The target is the anti-sigma factor antagonist.

Target sequence: MKIKEKIVDHIAVLTLSGKMMGGPETTALHDHIKGLIQDGIKKVVIDLGEVKWMNSSGMGVLMACMTTLSNEGGKLVLARVSEKVNSLLIITQLIKVFETYETVDRAVAALKE

Starting antibody Fv, with its heavy (H:) and light (L:) chains each numbered sequentially: VH: QVQLQESGPGLVKPSETLSLTCTVSGFLDEDYEYHWVRQAPGKGLEWLGVILVDGFARYNTPFTSRLTISVDTSKNQFSLKLSSVTAADTAVYYCARADLVAFDHWGQGTLVTVSS VL: EIVLTQSPDFQSVTPKEKVTITCRASQSVNNRLHWYQQKPDQSPKLLIKHASTLLSGIPSRFSGSGSGTDFTLTINSLEAEDAATYYCQQDLLLPLTFGQGTKLEIK

This is the structural model for those sequences.
Amino acid sequence: MKIKEKIVDHIAVLTLSGKMMGGPETTALHDHIKGLIQDGIKKVVIDLGEVKWMNSSGMGVLMACMTTLSNEGGKLVLARVSEKVNSLLIITQLIKVFETYETVDRAVAALKE
Amino acid sequence: QVQLQESGPGLVKPSETLSLTCTVSGFLDEDYEYHWVRQAPGKGLEWLGVILVDGFARYNTPFTSRLTISVDTSKNQFSLKLSSVTAADTAVYYCARADLVAFDHWGQGTLVTVSS
Amino acid sequence: EIVLTQSPDFQSVTPKEKVTITCRASQSVNNRLHWYQQKPDQSPKLLIKHASTLLSGIPSRFSGSGSGTDFTLTINSLEAEDAATYYCQQDLLLPLTFGQGTKLEIK
């Protein structure tokens, strides 16, 4: 799993690719979020458009990232959620917990409000 | 292409445990979800629960105390156990694989009758 | 829990008629609604996913439309082999729920 970062108006857009199955590569996302918070960036878009697969452990990491940001007064939203990731959100009963957007641009706009 | 087949006893006594196994051709694919759905005679479809290949499961609310779904990747099987059955549990039981929570592959179904 | 109510429960139809079946959800399911066909003594068969996406191998006389709470399955020119019970199913929230079914019989 790889992470590409882009900063837009103090909002971090993290584009993830590969598989989110838990384990060290996936938990590195949570560490990346902590680093962003230390740098004063607390609004994050997770772009999932290139994530091919996710299991319940990978979903747990997204939840941990969201909780960490929320505890620091920040916000995490999801963009470009694939049908596969959306089915996992449904099965884990997290579909109402995450804010999701069809495009990165809409997600960024939502965080500017 | 993928085939699912239910197996297990067709007759179960009241208060006992209904136990079914679904065998999946090839392998249990992490890319899909595996579900149980039932249909009482002359009635509609009722979703029972889902299991992921990593063992994560969720059950329909009325069944949370009686239903267990498990997976055995070494045998390409997932299983259903429903405890404390009554005549209301008489139904055709289907296993199904879902692509994006749409059930695109179903087993042939197996009738389980709960009777003394 | 999201309740799906189909209409009609039963319809006697003649070949070549256009048939419309509706499914109403108790709350919005966006486009997360699927349609199944079940012939007697057979397993259900997925026809349409996500309101309007026709599965490969399903005849083009079948179509789906709608979003939110109101959905429609249409059979544009009924054939005798289409006599079956039809179910809608939502997957936005657990528990997954089905409509009560619509039975089509040939007149």

All structures and binding effects described here are computed predictions, and none is measured in a laboratory.

What happens when the starting design takes H:Leu52Ser and H:Asp54Asn together?

Predicted affinity falls sharply, so the start remains the reference, the design to beat. There, in CDR-H2, H:Leu52 rests against the target's Ile91, and H:Asp54 hydrogen-bonds to the backbone and side chain of the target's Ser56. The variant cannot be placed reliably on the target. Losing hydrophobic bulk, losing a charged hydrogen-bond acceptor, or both could be responsible.

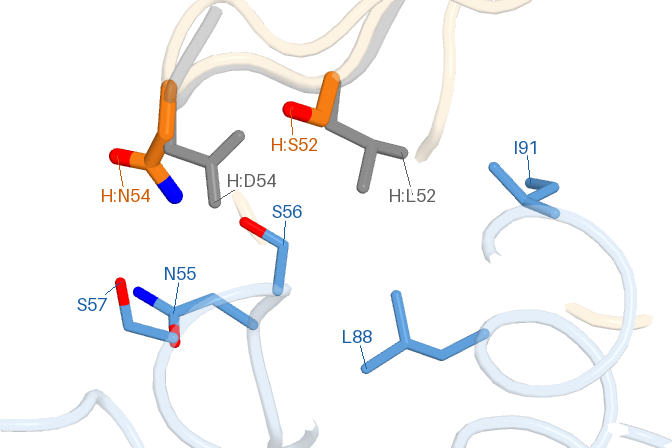
H:Asp54Asn and H:Leu52Ser are laid onto the reference pose, with old side chains gray, new ones orange, and target residues Asn55, Ser56, Ser57, Leu88 and Ile91 blue. These views use one predicted model apiece and draw its polar contacts as dashes; only those that persist from model to model count as bonds in the text.

How does H:Asp54Leu fare alongside H:Arg58Val?

This design comes out far behind in the prediction. Leucine's side chain cannot make the aspartate's hydrogen bonds to the target's Ser56, whereas the replaced H:Arg58 only grazes target residues Ile91, Thr92 and Gln93. That makes position 54 the likelier cause, though the changes come together and the new binding arrangement is uncertain.

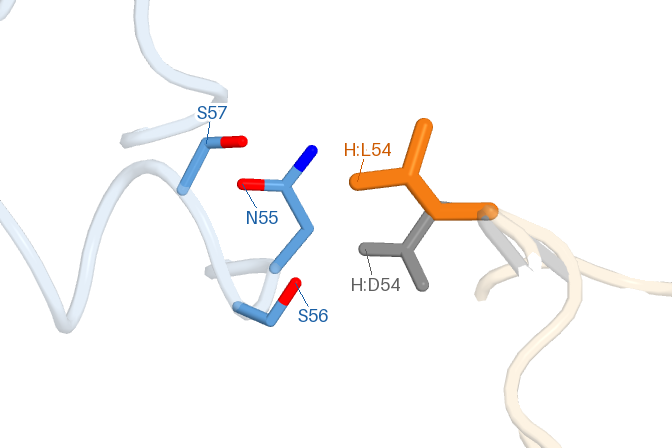
H:Asp54Leu is laid onto the reference pose beside the target's Asn55, Ser56 and Ser57.

What does H:Arg58Asn do on its own?

It brings a large predicted gain and becomes the reference. Where the long arginine of CDR-H2 merely brushes the target's Ile91, Thr92 and Gln93, asparagine forms a hydrogen bond to the Ile91 backbone. A short polar side chain seems to have the reach that suits this spot near the end of a target helix.

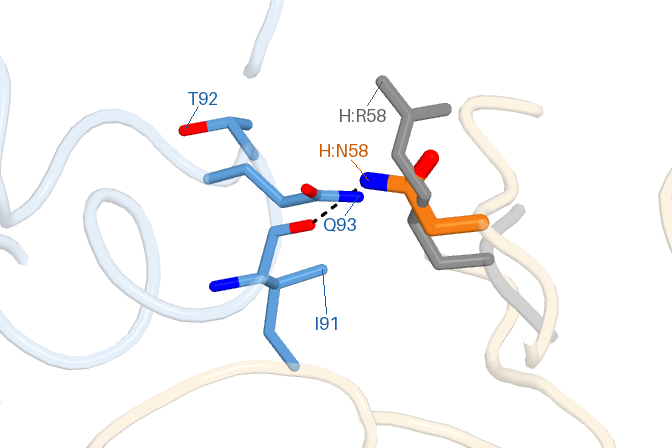
H:Arg58Asn is shown with the target's Ile91, Thr92 and Gln93.

What comes of combining H:Asp54Glu with H:Asn58Arg?

The pair scores far below the reference. Glutamate preserves the aspartate's hydrogen bonds to the target's Ser56 and its contact with Asn55, but the returning arginine gives up the bond to the target's Ile91 backbone. Undoing the previous change may be enough to account for the loss, so the effect of glutamate itself stays open.

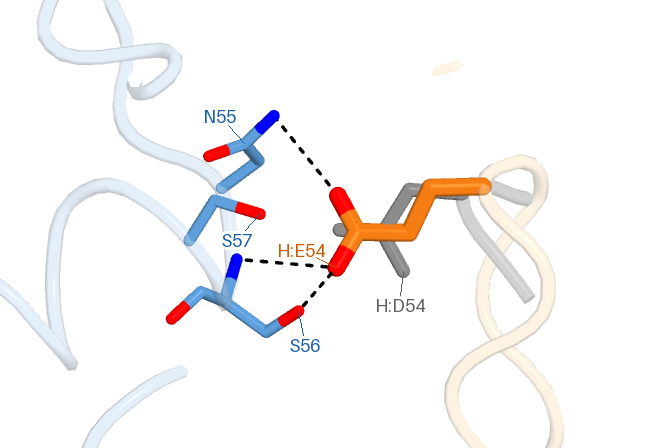
H:Asp54Glu appears beside the target's Asn55, Ser56 and Ser57.

And if the only change is H:Asn58Gly?

The design is predicted to bind more weakly, and H:Asn58 stays. Glycine has no side chain to reach the target's Ile91 backbone and makes no lasting contact with the target. This supports the idea that the hydrogen bond itself is useful, beyond any benefit from removing arginine.

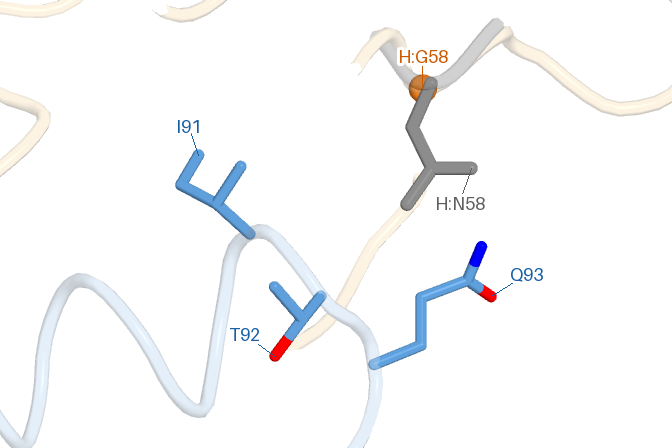
H:Asn58Gly is drawn with target residues Ile91, Thr92 and Gln93.

How do H:His35Leu and H:Leu100His perform together?

They come out ahead in the prediction, and both are carried forward. In CDR-H3, H:His100 keeps the leucine's contacts with the target's Glu83 and Lys84 and adds Ser87, a polar stretch of helix that may suit histidine better. In CDR-H1, position 35 goes from a faint touch on the target's Ile91 to no persistent contact, while H:Asp31 loses a backbone hydrogen bond with the target's Lys84. Neither change can be credited alone.

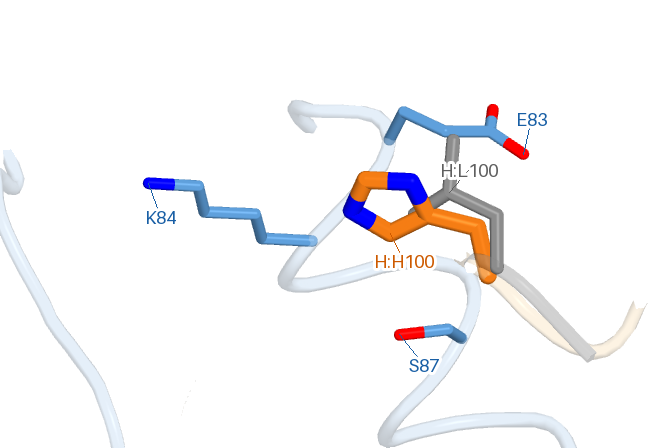
H:Leu100His is shown against the target's Glu83, Lys84 and Ser87.

What is the effect of L:Leu94Tyr?

The result is a large predicted loss. In the reference, this CDR-L3 leucine nestles against the target's Ile90, Ile91 and Gln93; with tyrosine, no dependable binding pose emerges. A plausible reading is that the larger ring and its hydroxyl fit poorly on a mostly hydrophobic patch that accommodates leucine.

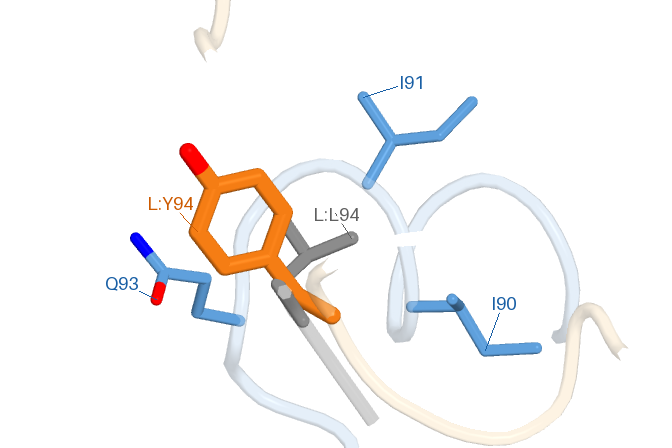
L:Leu94Tyr appears with the target's Ile90, Ile91 and Gln93.

Where does a design with H:Asp54Ser and H:His100Tyr stand?

It scores far below the reference. The changes replace both the carboxylate that bonds to the target's Ser56 and the histidine lying along its Glu83, Lys84 and Ser87. Serine may be too short, or tyrosine too bulky, but the modelled complex is too uncertain to show what either does.

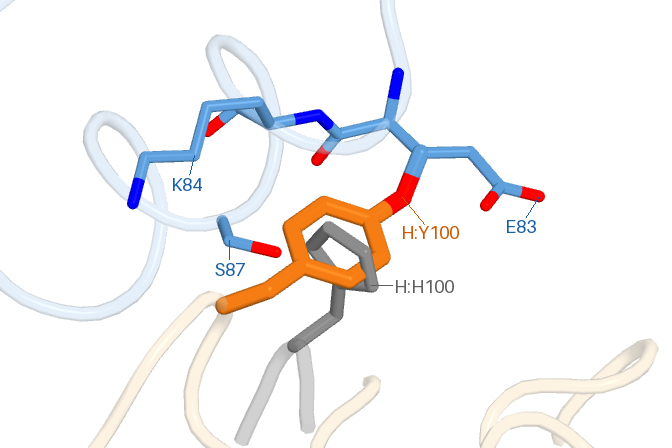
H:His100Tyr is drawn near the target's Glu83, Lys84 and Ser87.

How does the prediction respond to H:Phe56Ile?

Predicted affinity falls steeply. The phenylalanine in CDR-H2 spans the target's Ser56, Ile91 and Thr92, whereas isoleucine reaches only Ser56. Being hydrophobic is apparently not enough here: the broad aromatic ring seems to bridge separate segments of the target in a way that a smaller, branched side chain cannot.

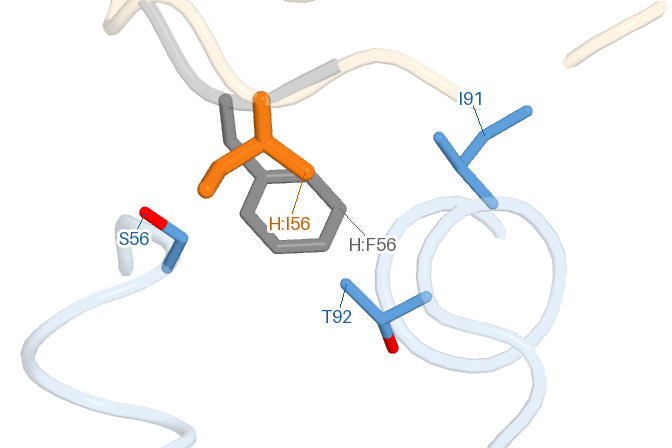
H:Phe56Ile is shown among target residues Ser56, Ile91 and Thr92.

What about H:Val101Met?

It comes out behind in the prediction. Valine in CDR-H3 sits against the target's Ser87 and Ile91, and methionine retains only Ile91. L:Arg32 also loses its contact with the target's Ile90, suggesting that the longer side chain disturbs the fit of neighbouring loops around the helix.

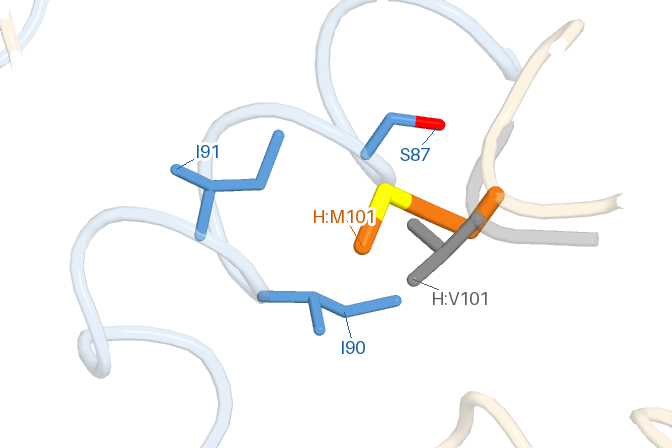
H:Val101Met appears beside the target's Ser87, Ile90 and Ile91.

What happens when H:Asp31Val accompanies L:Leu94Tyr?

This design is predicted to bind far more weakly. The antibody shifts on the target, and L:Tyr94 trades the leucine's Ile90, Ile91 and Gln93 for target residues Met21, Gly22, Gly23 and Ser57, with hydrogen bonds to Asn55 and the Met21 backbone. H:Val31 only skims the target's Trp53, on which the aspartate rests. H:Leu52 and H:Val101 lose the target's Ile91, and H:His100 loses its Ser87. The new contacts apparently cannot make up for the old, and tyrosine already carries a large predicted loss by itself.

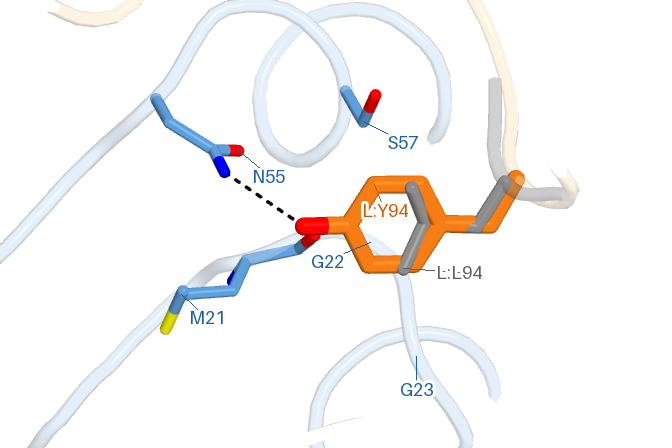
L:Leu94Tyr is shown with the target's Met21, Gly22, Gly23, Asn55 and Ser57, with the old binder laid onto the new pose.

What follows from H:Asp54Gly together with L:Leu92Gly?

A large predicted loss follows, with no trustworthy placement on the target. Glycine at H:54 removes the side chain that bonds to the target's Ser56. L:Leu92 has only glancing contact with the target's Ile90 and Ile95, so the aspartate is the stronger suspect, although glycine could also loosen CDR-L3.

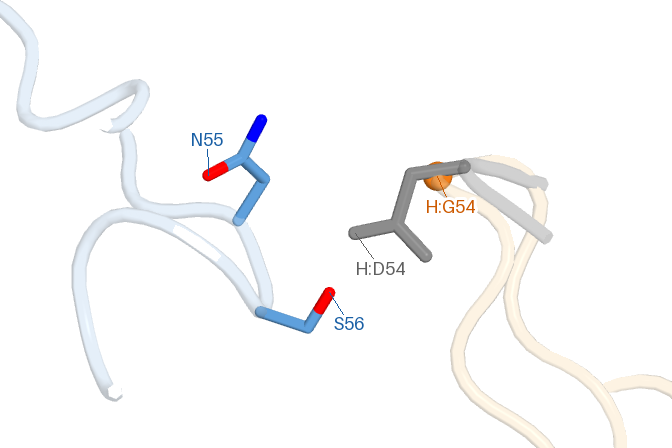
H:Asp54Gly is laid onto the reference pose next to the target's Asn55 and Ser56.

How does L:Asp91Gly compare with the reference?

Predicted affinity rises, and this design becomes the reference. The contacts do not explain why: aspartate and glycine at this CDR-L3 position both just brush the target's Ile90, while H:His100 loses the target's Ser87 and H:Val101 loses both Ser87 and Ile91. Removing a charge near a hydrophobic residue might help, but that is conjecture.

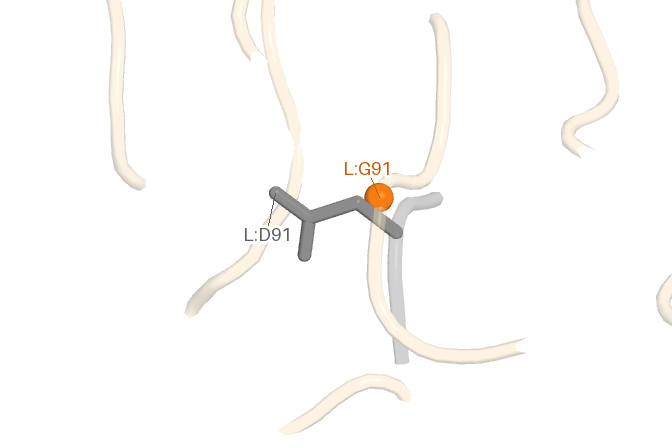
L:Asp91Gly is shown with no target residue close enough to be drawn.

What does H:Asn58Ser do?

It scores about level with the reference, which keeps its asparagine. Serine also hydrogen-bonds to the target's Ile91 backbone. Taken with the arginine and glycine results, this suggests that the position calls for a small polar group able to make that bond, whether amide or hydroxyl.

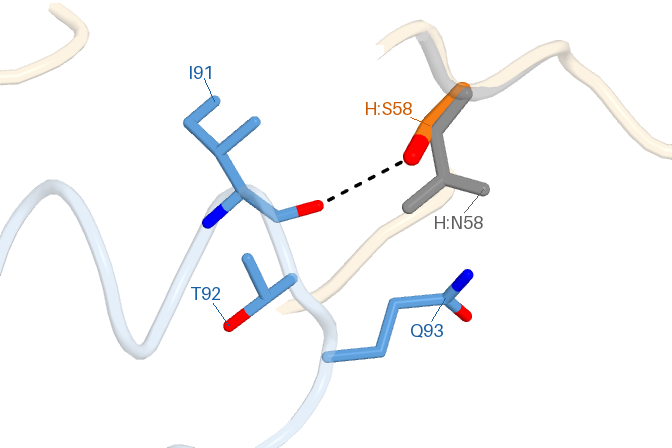
H:Asn58Ser is drawn beside the target's Ile91, Thr92 and Gln93.

What comes of reversing a charge with H:Asp31Lys?

Predicted affinity is essentially unchanged, and the change is not kept. The CDR-H1 aspartate leans on the target's Trp53, while lysine makes only marginal contact with Trp53 and Lys84. Neither the negative charge nor close packing at this position appears to matter much.

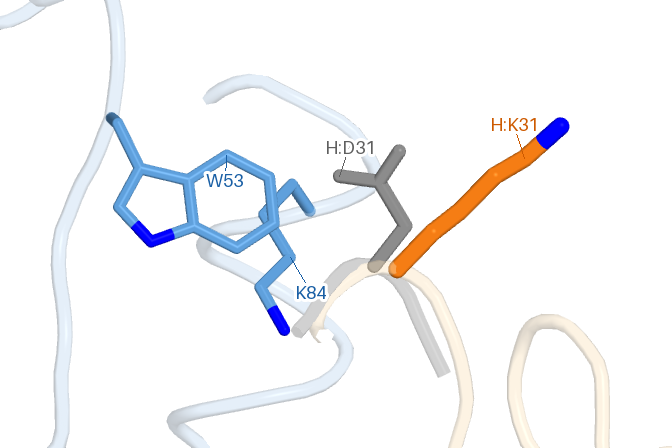
H:Asp31Lys appears with the target's Trp53 and Lys84.

And H:Asp31Ser at the same position?

The prediction is roughly a tie, so H:Asp31 remains. Serine lies against the target's Trp53 just as aspartate does. With acidic, basic and small neutral side chains faring alike, the position looks tolerant, at least of polar residues.

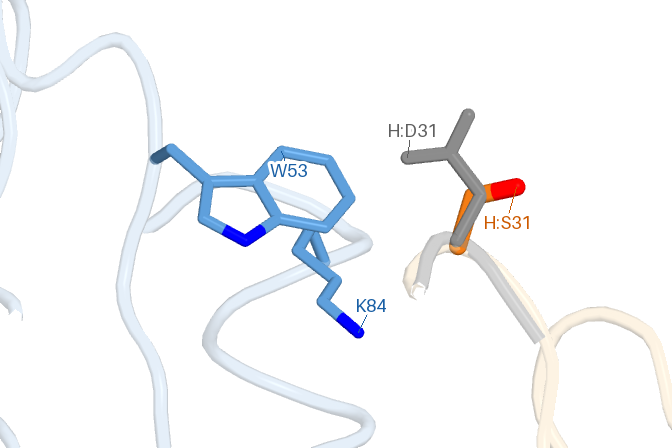
H:Asp31Ser is shown near the target's Trp53 and Lys84.

How does H:Glu30Tyr fare with H:His100Pro?

The design scores below the reference and is set aside. H:Tyr30 gives up the glutamate's contact with the target's Trp53 and finds no stable replacement. H:Pro100 only grazes the target's Glu83 and Ser87, where histidine rests against Glu83. H:Glu33 gains a hydrogen bond to the target's Ser87 and H:Asp54 a contact with its Asn55, but these apparently do not compensate. Either change could be behind the loss.

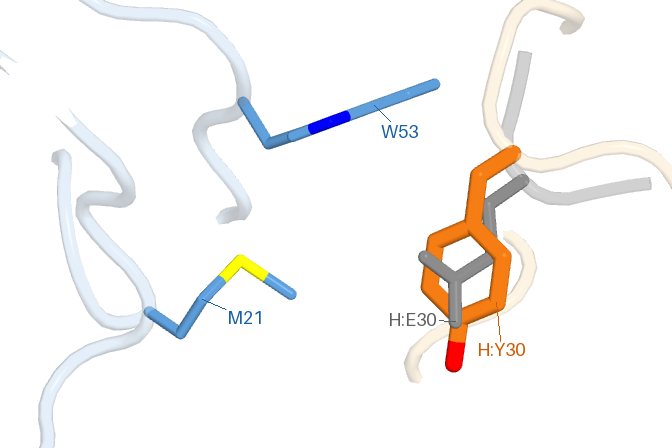
H:Glu30Tyr is drawn with the target's Met21 and Trp53.

Which design comes out best overall?

It is the one carrying H:His35Leu, H:Arg58Asn, H:Leu100His and L:Asp91Gly. It is predicted to bind far more tightly than the start, and its interface is modelled with confidence.

Its sequence: VH: QVQLQESGPGLVKPSETLSLTCTVSGFLDEDYEYLWVRQAPGKGLEWLGVILVDGFANYNTPFTSRLTISVDTSKNQFSLKLSSVTAADTAVYYCARADHVAFDHWGQGTLVTVSS VL: EIVLTQSPDFQSVTPKEKVTITCRASQSVNNRLHWYQQKPDQSPKLLIKHASTLLSGIPSRFSGSGSGTDFTLTINSLEAEDAATYYCQQGLLLPLTFGQGTKLEIK

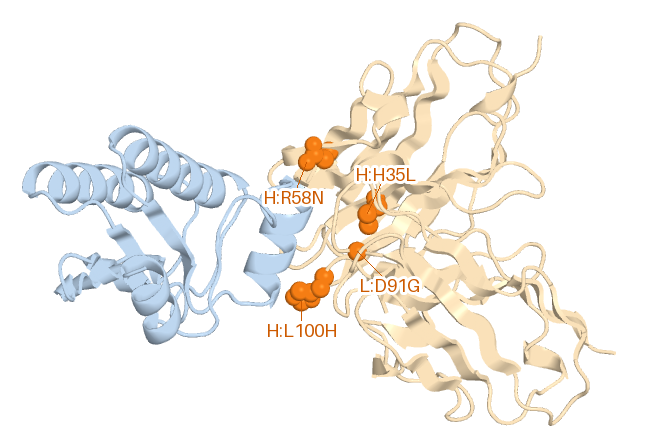
The whole final complex is shown with the target pale blue, the binder pale orange, and the side chains that differ from the start as orange spheres.

What does this target want from a binder?

The predictions favor a close fit around the target's Ile90 and Ile91. H:Glu33, H:Val50, H:Leu52, H:Phe56 and L:Leu94 surround Ile91, while H:Val101 and L:Arg32 meet Ile90. Single changes support an aromatic ring at H:56, leucine at L:94 and a compact valine at H:101.

They also favor short polar side chains in CDR-H2: asparagine or serine at H:58 for the target's Ile91 backbone, and aspartate at H:54 for its Ser56. Every design lacking that aspartate shows a large predicted loss, though always with a second change present. In the best design, the target's Glu83 meets H:His100 and forms a salt bridge with L:Arg32. The histidine is favored as a pair with H:Leu35, glycine is preferred to aspartate at L:91, and H:31 leaves room for variation.

The choices to avoid, on these predictions, are arginine or glycine at H:58, isoleucine at H:56, methionine at H:101 and tyrosine at L:94, and probably any replacement of H:Asp54 that gives up its hydrogen bonds to the target's Ser56.